# Mutating a helical minibinder against a Clostridium ljungdahlii protein

A strand tyrosine, neighbored by arginines and an acidic side chain, marks the binding site on a putative phage-related protein from Clostridium ljungdahlii. The sequence shown may be one domain of that protein.

Target: MGIFKKIFGNRNTSRTNPEPKTWREASAKATKGNEMYKEIKKELDYSLYEKIYKKVKNNYMVMKFFPENIPQNIVYHVINEHFKGRRPESICEDIQNKFFDISNKDMQKITFTICSICSASFNQNRSQDLGLNWYIWRSCMDSKTRKSHKNMEGIVVNFNEPPSPEKLIGEPFIGEYNAGECDGCRCYAESVINIDFIKFPRRVYYNGKIQVMKKAEFMKIY

The starting minibinder has 66 residues in four helices: MVEEILKLLADTAIFAAYKSPKRAYEIAKLMVKFFKKFGSEEDLEEIKDYSDEELVDIFLEKYFES

In silico complex, binder last:
Amino acid sequence: MGIFKKIFGNRNTSRTNPEPKTWREASAKATKGNEMYKEIKKELDYSLYEKIYKKVKNNYMVMKFFPENIPQNIVYHVINEHFKGRRPESICEDIQNKFFDISNKDMQKITFTICSICSASFNQNRSQDLGLNWYIWRSCMDSKTRKSHKNMEGIVVNFNEPPSPEKLIGEPFIGEYNAGECDGCRCYAESVINIDFIKFPRRVYYNGKIQVMKKAEFMKIY
Amino acid sequence: MVEEILKLLADTAIFAAYKSPKRAYEIAKLMVKFFKKFGSEEDLEEIKDYSDEELVDIFLEKYFES
Repeated sequence: MGIFKKIFGNRNTSRTNPEPKTWREASAKATKGNEMYKEIKKELDYSLYEKIYKKVKNNYMVMKFFPENIPQNIVYHVINEHFKGRRPESICEDIQNKFFDISNKDMQKITFTICSICSASFNQNRSQDLGLNWYIWRSCMDSKTRKSHKNMEGIVVNFNEPPSPEKLIGEPFIGEYNAGECDGCRCYAESVINIDFIKFPRRVYYNGKIQVMKKAEFMKIY
Repeated sequence: MVEEILKLLADTAIFAAYKSPKRAYEIAKLMVKFFKKFGSEEDLEEIKDYSDEELVDIFLEKYFES
């Protein structure tokens, strides 16, 4: 029995499903999968919580509201609820009344940022556990995407060498971070699952700068 | 390893979907491409009669529909 039948069983349907109608619809269905939650729970260990907390407390926007570090118990609550599939807006309702000096709108931005860091950090851990240390930075490329993140689209990045997208285009520094780890960031890391799926020559972030590499050049550092 | 990579891609799709619905579809296409390239002879025999579009639908159904 091959992997396809093991996972999907015997299938006798030919259906055309378009792209999900809305991201809310796709997200809701994804968060109800029992097998997904089982795998996520197995990978939620103390090390992941600490990595996420460290990234959250040092986030440029979060530090503006919490110059003496955001409370760990607040971040851990958000982590737990995010990996149950709750939306950031819903999670924010659990905690917003604990911070009288922060508007509900700003708490929603903070909560969204924490959730985005959760997703990015989980993906990084899963990728690196499989020996995959490189990803393609994917941006939304719409009118709301900041210039620094548009410049990152399609660039190959090492998870262990996060860039400063702002510094790369001469904007003020706000930190070094992987895709999805910046405030308001809708970017994500598409792990390089196999080198043969990358079209060369390709822009690669290496030694602090973006370099256009042929396949042979990239293979020396891959 | 094939099964583990498919799980990684499914997790990526799930986490990306609430930011952009198109990303789930693009990742499902990547899963099909990966499976066809690295699946065993038995795996490829099991899917030989499905089009790429049908396989994308099957992967999306597994991870995005009950």

That tyrosine is target Y188, and binder helices 1 and 2 both rest against it. Helices 3 and 4 lie along the target's N-terminal segment. Every structure and binding effect described here is computed, and none has been measured. Each mutant is built on the running best and compared with it. Mutations always refer to the binder.

## 1. T12F/A24I

T12F/A24I is a poorer predicted binder than the start. In helix 1, binder T12 contacts target Y188, and phenylalanine extends to N123, A189 and E190. In helix 2, I24 newly meets target A26. The third mutation, D57T, is peripheral. The added contacts bring no benefit, perhaps because the ring crowds a polar spot. The starting design stays.

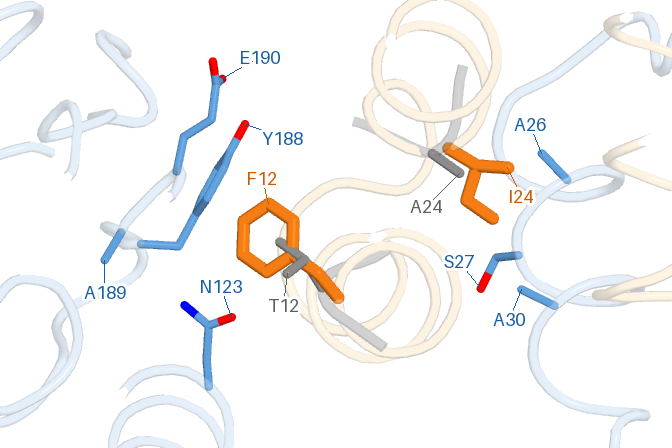
T12F and A24I near target A26, N123 and Y188, with old side chains gray, new ones orange and target residues blue. Throughout, dashed lines are the polar contacts of just the one model drawn; some don't hold up in repeat predictions, and the text doesn't count them.

## 2. I14M/S20W/E65Y

With I14M/S20W/E65Y, predicted binding is essentially unchanged. Methionine in helix 1 keeps target M36 and adds Y37, while the loop tryptophan finds target C140. Near the binder's C-terminus, Y65 touches target N17 and K29 but forfeits the salt bridge to K29. Gains and losses may cancel, and nothing is carried forward.

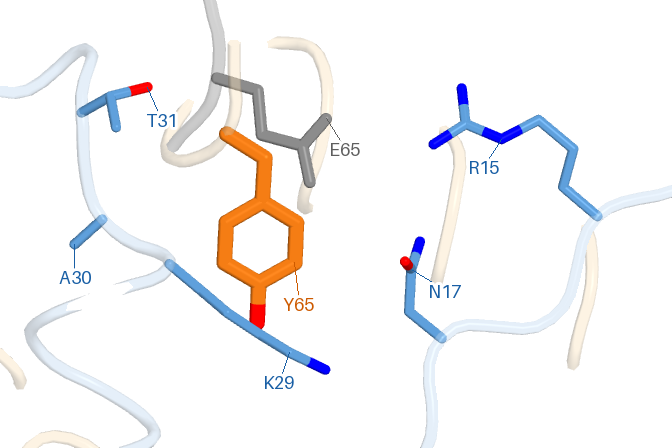
E65Y beside target N17 and K29.

## 3. E3L/T12S/L30F

E3L/T12S/L30F is predicted to bind worse. Binder position 3 trades a salt bridge with target K6 for nonpolar contact with I7. S12 hydrogen-bonds to target N123 but leaves Y188, plausibly for lack of threonine's methyl group. In helix 2, F30 retains target I193 and F197 but loses E190. Any of these exchanges could be responsible.

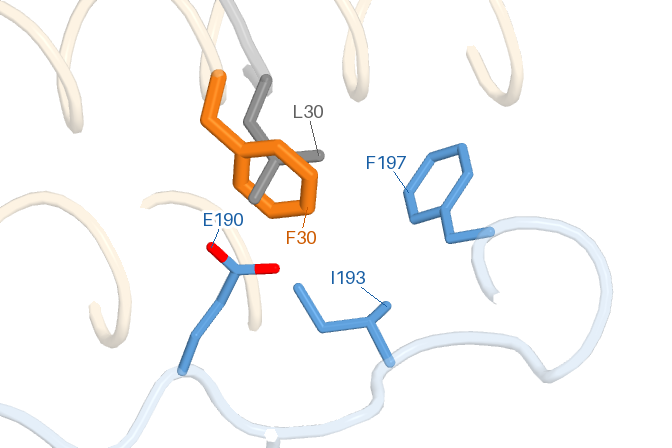
L30F with target E190, I193 and F197.

## 4. E4A/E54V

The predicted effect of E4A/E54V is neutral. Alanine in helix 1 still touches target L130, so that contact apparently needs no long side chain. In helix 4, position 54 moves from target S14 to R15 and N17. The start remains the running best.

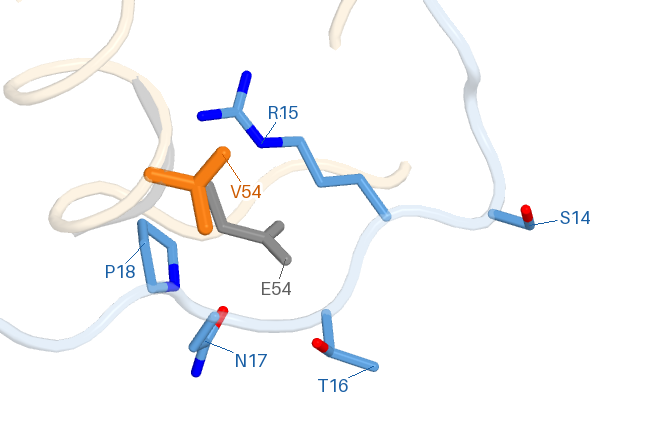
E54V near target S14, R15 and N17.

## 5. L6Q/L8I/K33R/I58K

The modelled interface deteriorates with L6Q/L8I/K33R/I58K. Binder L8 lies against target R126, S127 and L130, and isoleucine, which branches closer to the backbone, misses S127. In helix 4, K58 keeps target F4 and F8 but loses R11, possibly through charge repulsion. Q6 gives up glancing contacts with target I3 and I7, and R33 stays on target F197.

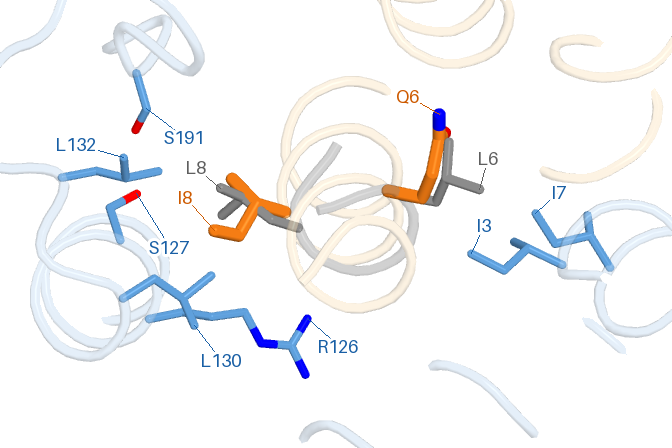
L8I and L6Q with target I3, I7, R126, S127 and L130.

## 6. L30V/F59W

L30V/F59W is predicted to diminish binding. Valine only grazes target E190 and I193 and no longer reaches F197, whereas W59 in helix 4 preserves the contact with target F8. Binder L9 and T12 also part from target I193 and Y188, respectively. Together with mutant 3, this suggests that leucine fits position 30 better than a shorter or bulkier residue, although neither mutation is isolated.

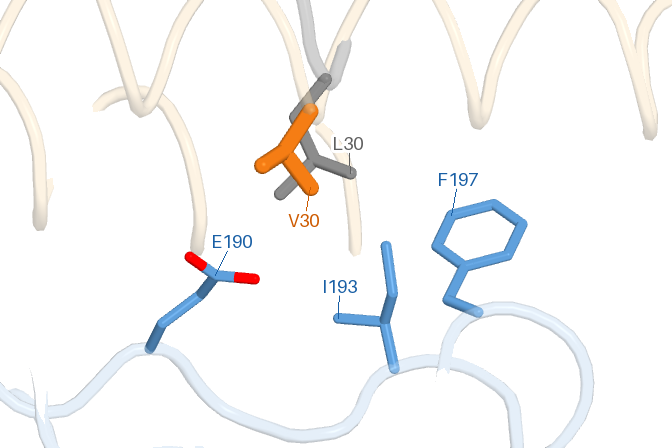
L30V facing target E190, I193 and F197.

## 7. I14M/F35H/I47W/L55Q

For I14M/F35H/I47W/L55Q, predicted binding stays about level. M14 again adds target Y37. The other mutations remove hydrophobic contacts with target F4, and at position 35 with I3 as well, while the binder settles into a different placement. The contacts do not explain why these losses cost so little. The mutant is not retained.

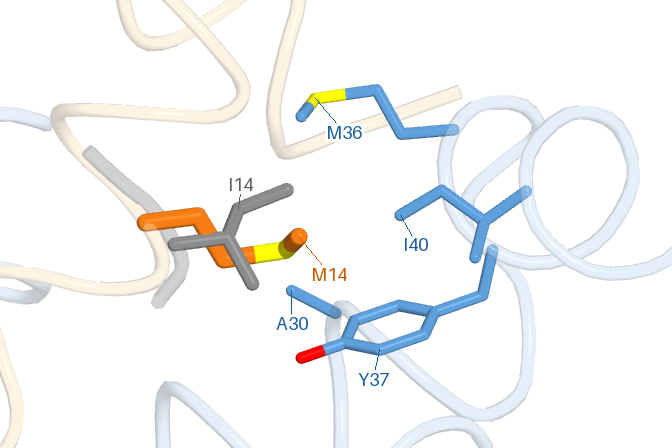
I14M alongside target M36 and Y37.

## 8. F34W/K37P/E42Q/E46Q

The predicted effect of F34W/K37P/E42Q/E46Q is negative. W34 keeps target I193 and F197 and adds N194. P37 loses both a salt bridge to target D196 and contact with F197, and proline may also distort helix 2. The glutamines in helix 3 abandon the glutamates' hydrogen bonds to the backbone of target M1, G2 and K5. The binder also repositions, which further obscures the cause.

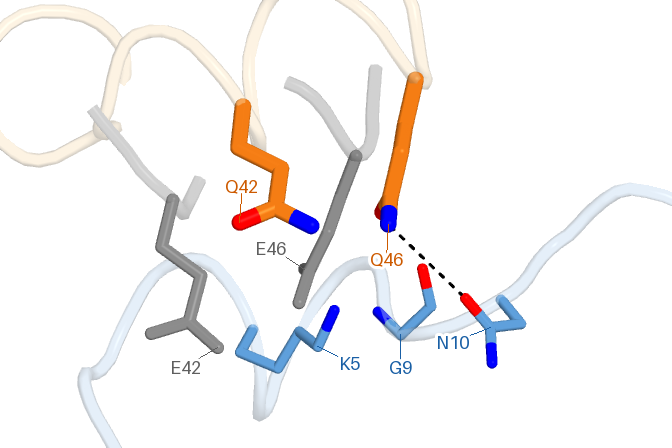
E46Q and E42Q with target K5, G9 and N10, the old binder superimposed on the new pose.

## 9. V2W/P21Y/F35V

V2W/P21Y/F35V yields a poorer predicted binder. Tryptophan merely brushes target I3, which valine contacts steadily. At the start of helix 2, position 21 exchanges target W23 for A26. V35 loses target I3 and F4, but H35 does so too in the neutral mutant 7, so that loss alone is an unconvincing explanation.

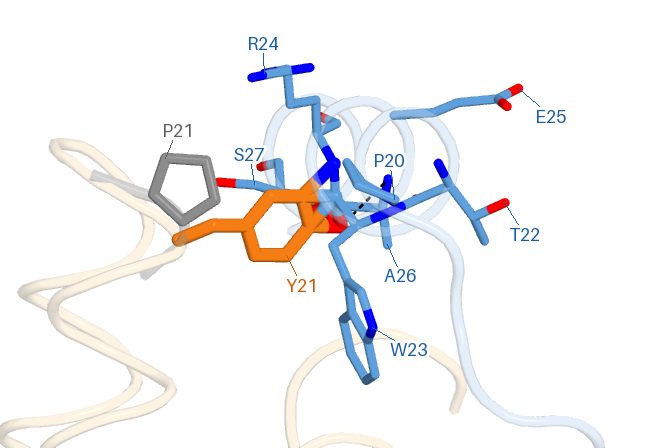
P21Y near target W23 and A26.

## 10. L8F/E54N/Y63E

L8F/E54N/Y63E is predicted to bind worse. F8 in the binder retains leucine's partners and adds target N123 and S191, yet binder T12 comes away from target Y188. The ring may displace its neighbors, and with mutant 5 this hints that leucine's shape suits the position. N54 and E63, both in helix 4, make only marginal contacts.

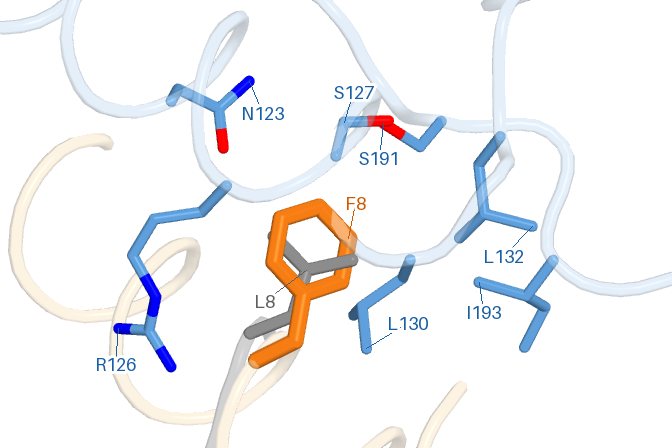
L8F among target N123, R126, S127, L130 and S191.

## 11. D11N/K22E/E42T/D57L

The modelled interface improves with D11N/K22E/E42T/D57L. In helix 1, position 11 gives up its salt bridge to target R126 and meets I40 and F122, nonpolar surroundings that probably suit an uncharged residue. Binder E4 now pairs with target R126 instead.

E22 and L57, at positions with little previous contact, both reach target W23, and L57 also touches T22. Leucine offers the indole more nonpolar surface than aspartate or the threonine of mutant 1. T42 loses the hydrogen bonds to the target's N-terminus. All four mutations enter the running best and share the credit.

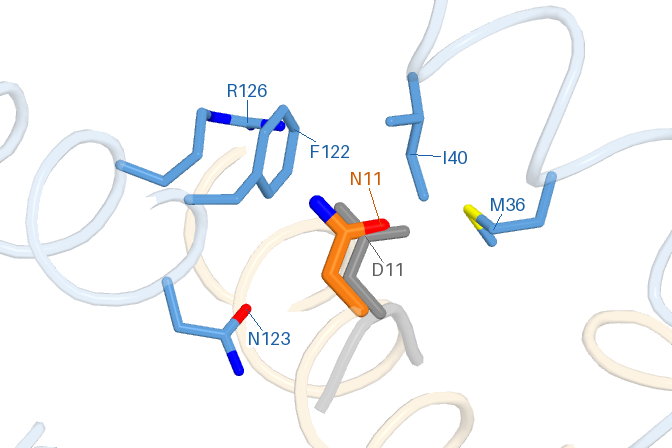
D11N with target I40, F122 and R126.

## 12. E46L/K48A/E61M

E46L/K48A/E61M leaves predicted binding much as it is. L46 touches target K5 but cannot hydrogen-bond to the backbone of G2, F4 and K5, and position 48 remains outside the interface. M61 sheds both a salt bridge with target R11 and a close approach to the like-charged E19, changes that may offset each other. The running best is unchanged.

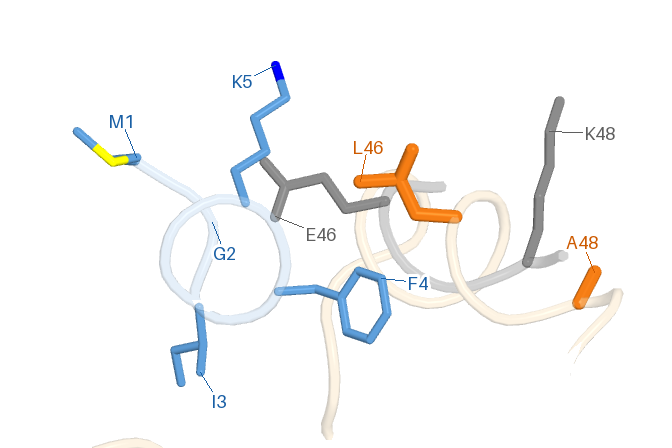
E46L and K48A near target G2, F4 and K5.

## 13. Y18F/Y25K/F64K

Y18F/Y25K/F64K is predicted to diminish binding. Without its hydroxyl, position 18 in helix 1 keeps target P88 but exchanges R87 for F112. K25 still touches target W23. In helix 4, K64 loses phenylalanine's contact with target A30 and the backbone hydrogen bond to G33, and brings a positive charge close to K29. That repulsion is a plausible contributor.

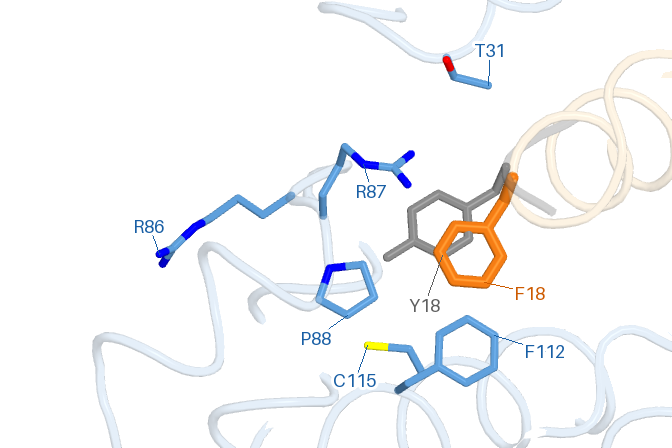
Y18F with target R87, P88 and F112.

## 14. N11T/E53D/Y63L

N11T/E53D/Y63L is a better predicted binder and becomes the running best. T11 keeps target I40 and F122, adds M36, and hydrogen-bonds to N123 and R126. Threonine's methyl and hydroxyl seem well matched to this partly nonpolar, partly polar pocket. L63 leaves target M36 while its backbone hydrogen-bonds to N34, and D53 stays clear of the target. Position 11 offers the likeliest explanation, but it is not changed alone.

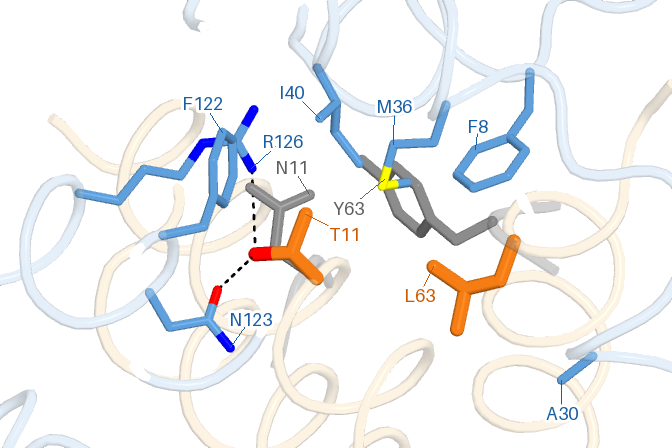
N11T and Y63L with target M36, I40, F122, N123 and R126.

## 15. Y25L/I27E

Y25L/I27E, in helix 2, is predicted to boost binding. L25 stays against target W23, although the backbone hydrogen bond to S27 disappears. E27 preserves isoleucine's contact with target Y188 and adds a hydrogen bond to it, while binder T12 gains one to target N123. These bonds may outweigh the carboxylate's proximity to target E190. Both mutations are carried forward.

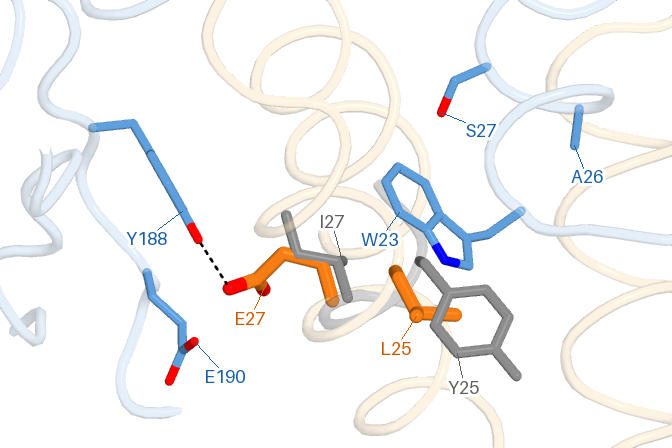
I27E and Y25L with target W23, Y188 and E190.

## 16. P21V/F34L/F38V/S66T

The predicted effect of P21V/F34L/F38V/S66T is negligible. At the end of helix 2, L34 keeps target I193 but releases F197, and V38 loses N194 and F197. Positions 21 and 66 have little contact before or after. Binder A13 and A17 newly meet target W23, which may compensate. The mutant is set aside.

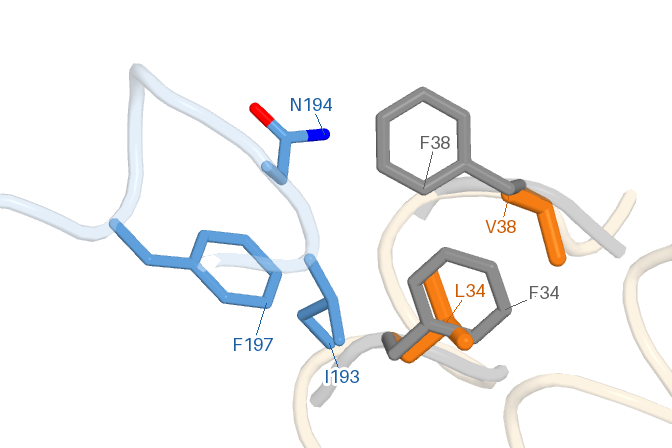
F34L and F38V near target I193, N194 and F197.

## 17. K19R/V56R

With K19R/V56R, the modelled interface deteriorates. At the end of helix 1, arginine keeps the hydrogen bond to target S116 and the contact with R186, but loses lysine's bond to the C187 backbone. Binder T11 and F15 both part from target F122, and F15 also from I40. Since R56 makes no lasting target contact, the larger guanidinium at position 19 may be unsettling the helix.

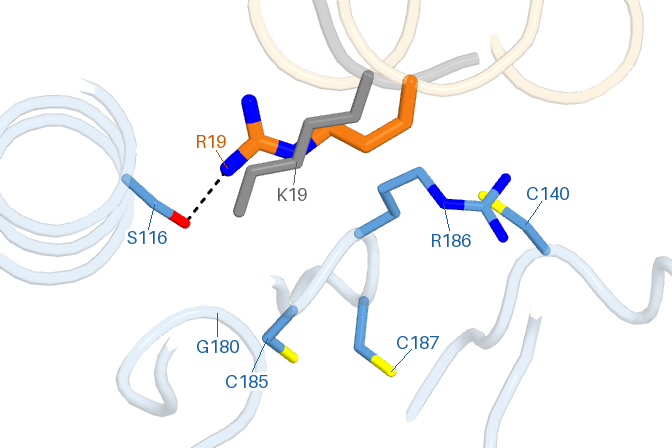
K19R with target S116, R186 and C187.

## The resulting design

Mutant 15 is the overall best, carrying D11T/K22E/Y25L/I27E/E42T/E53D/D57L/Y63L relative to the start. It is a far better predicted binder than the starting design, and its interface is modelled with confidence.

Final sequence: MVEEILKLLATTAIFAAYKSPERALEEAKLMVKFFKKFGSETDLEEIKDYSDDELVLIFLEKLFES

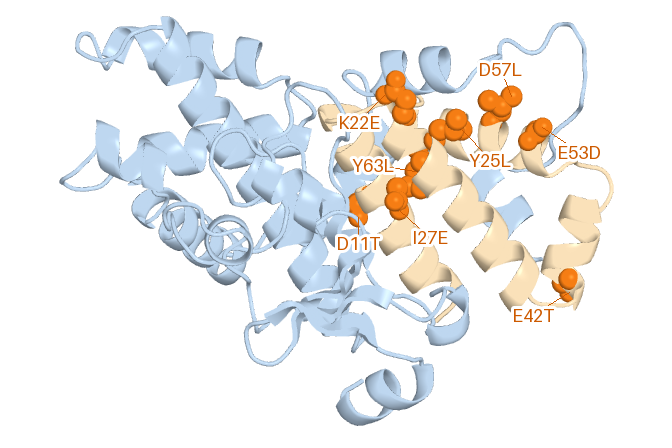
The final complex, with the target pale blue, the binder pale orange and side chains that differ from the start as orange spheres.

## What the predictions favor

Because mutations come in groups, these preferences are inferences. Helix 1 carries the center of the interface. The predictions favor leucine at binder position 8 against target S127 and L130, and threonines at 11 and 12, which combine nonpolar contact with hydrogen bonds to target N123 and, from position 11, R126. Binder F15, never mutated, lies against target I40, F83 and F122. Lysine at 19 bridges target S116 and the C187 backbone.

Elsewhere, the predictions favor a hydrogen-bonding glutamate at binder position 27 for target Y188, leucine at 30 for target I193 and F197, and leucines at 25 and 57 for target W23. Hydrophobic residues at 58 and 64 cover target F4, F8 and A30. The helix 3 contacts with the target's N-terminus appear more dispensable.

The predictions disfavor aromatic bulk at binder positions 8, 12 and 30, shorter side chains at 12 and 30, arginine at 19, proline within helix 2, and lysines facing target R11 or K29. At this site, a side chain's size and polarity appear to matter more than how many target residues it reaches.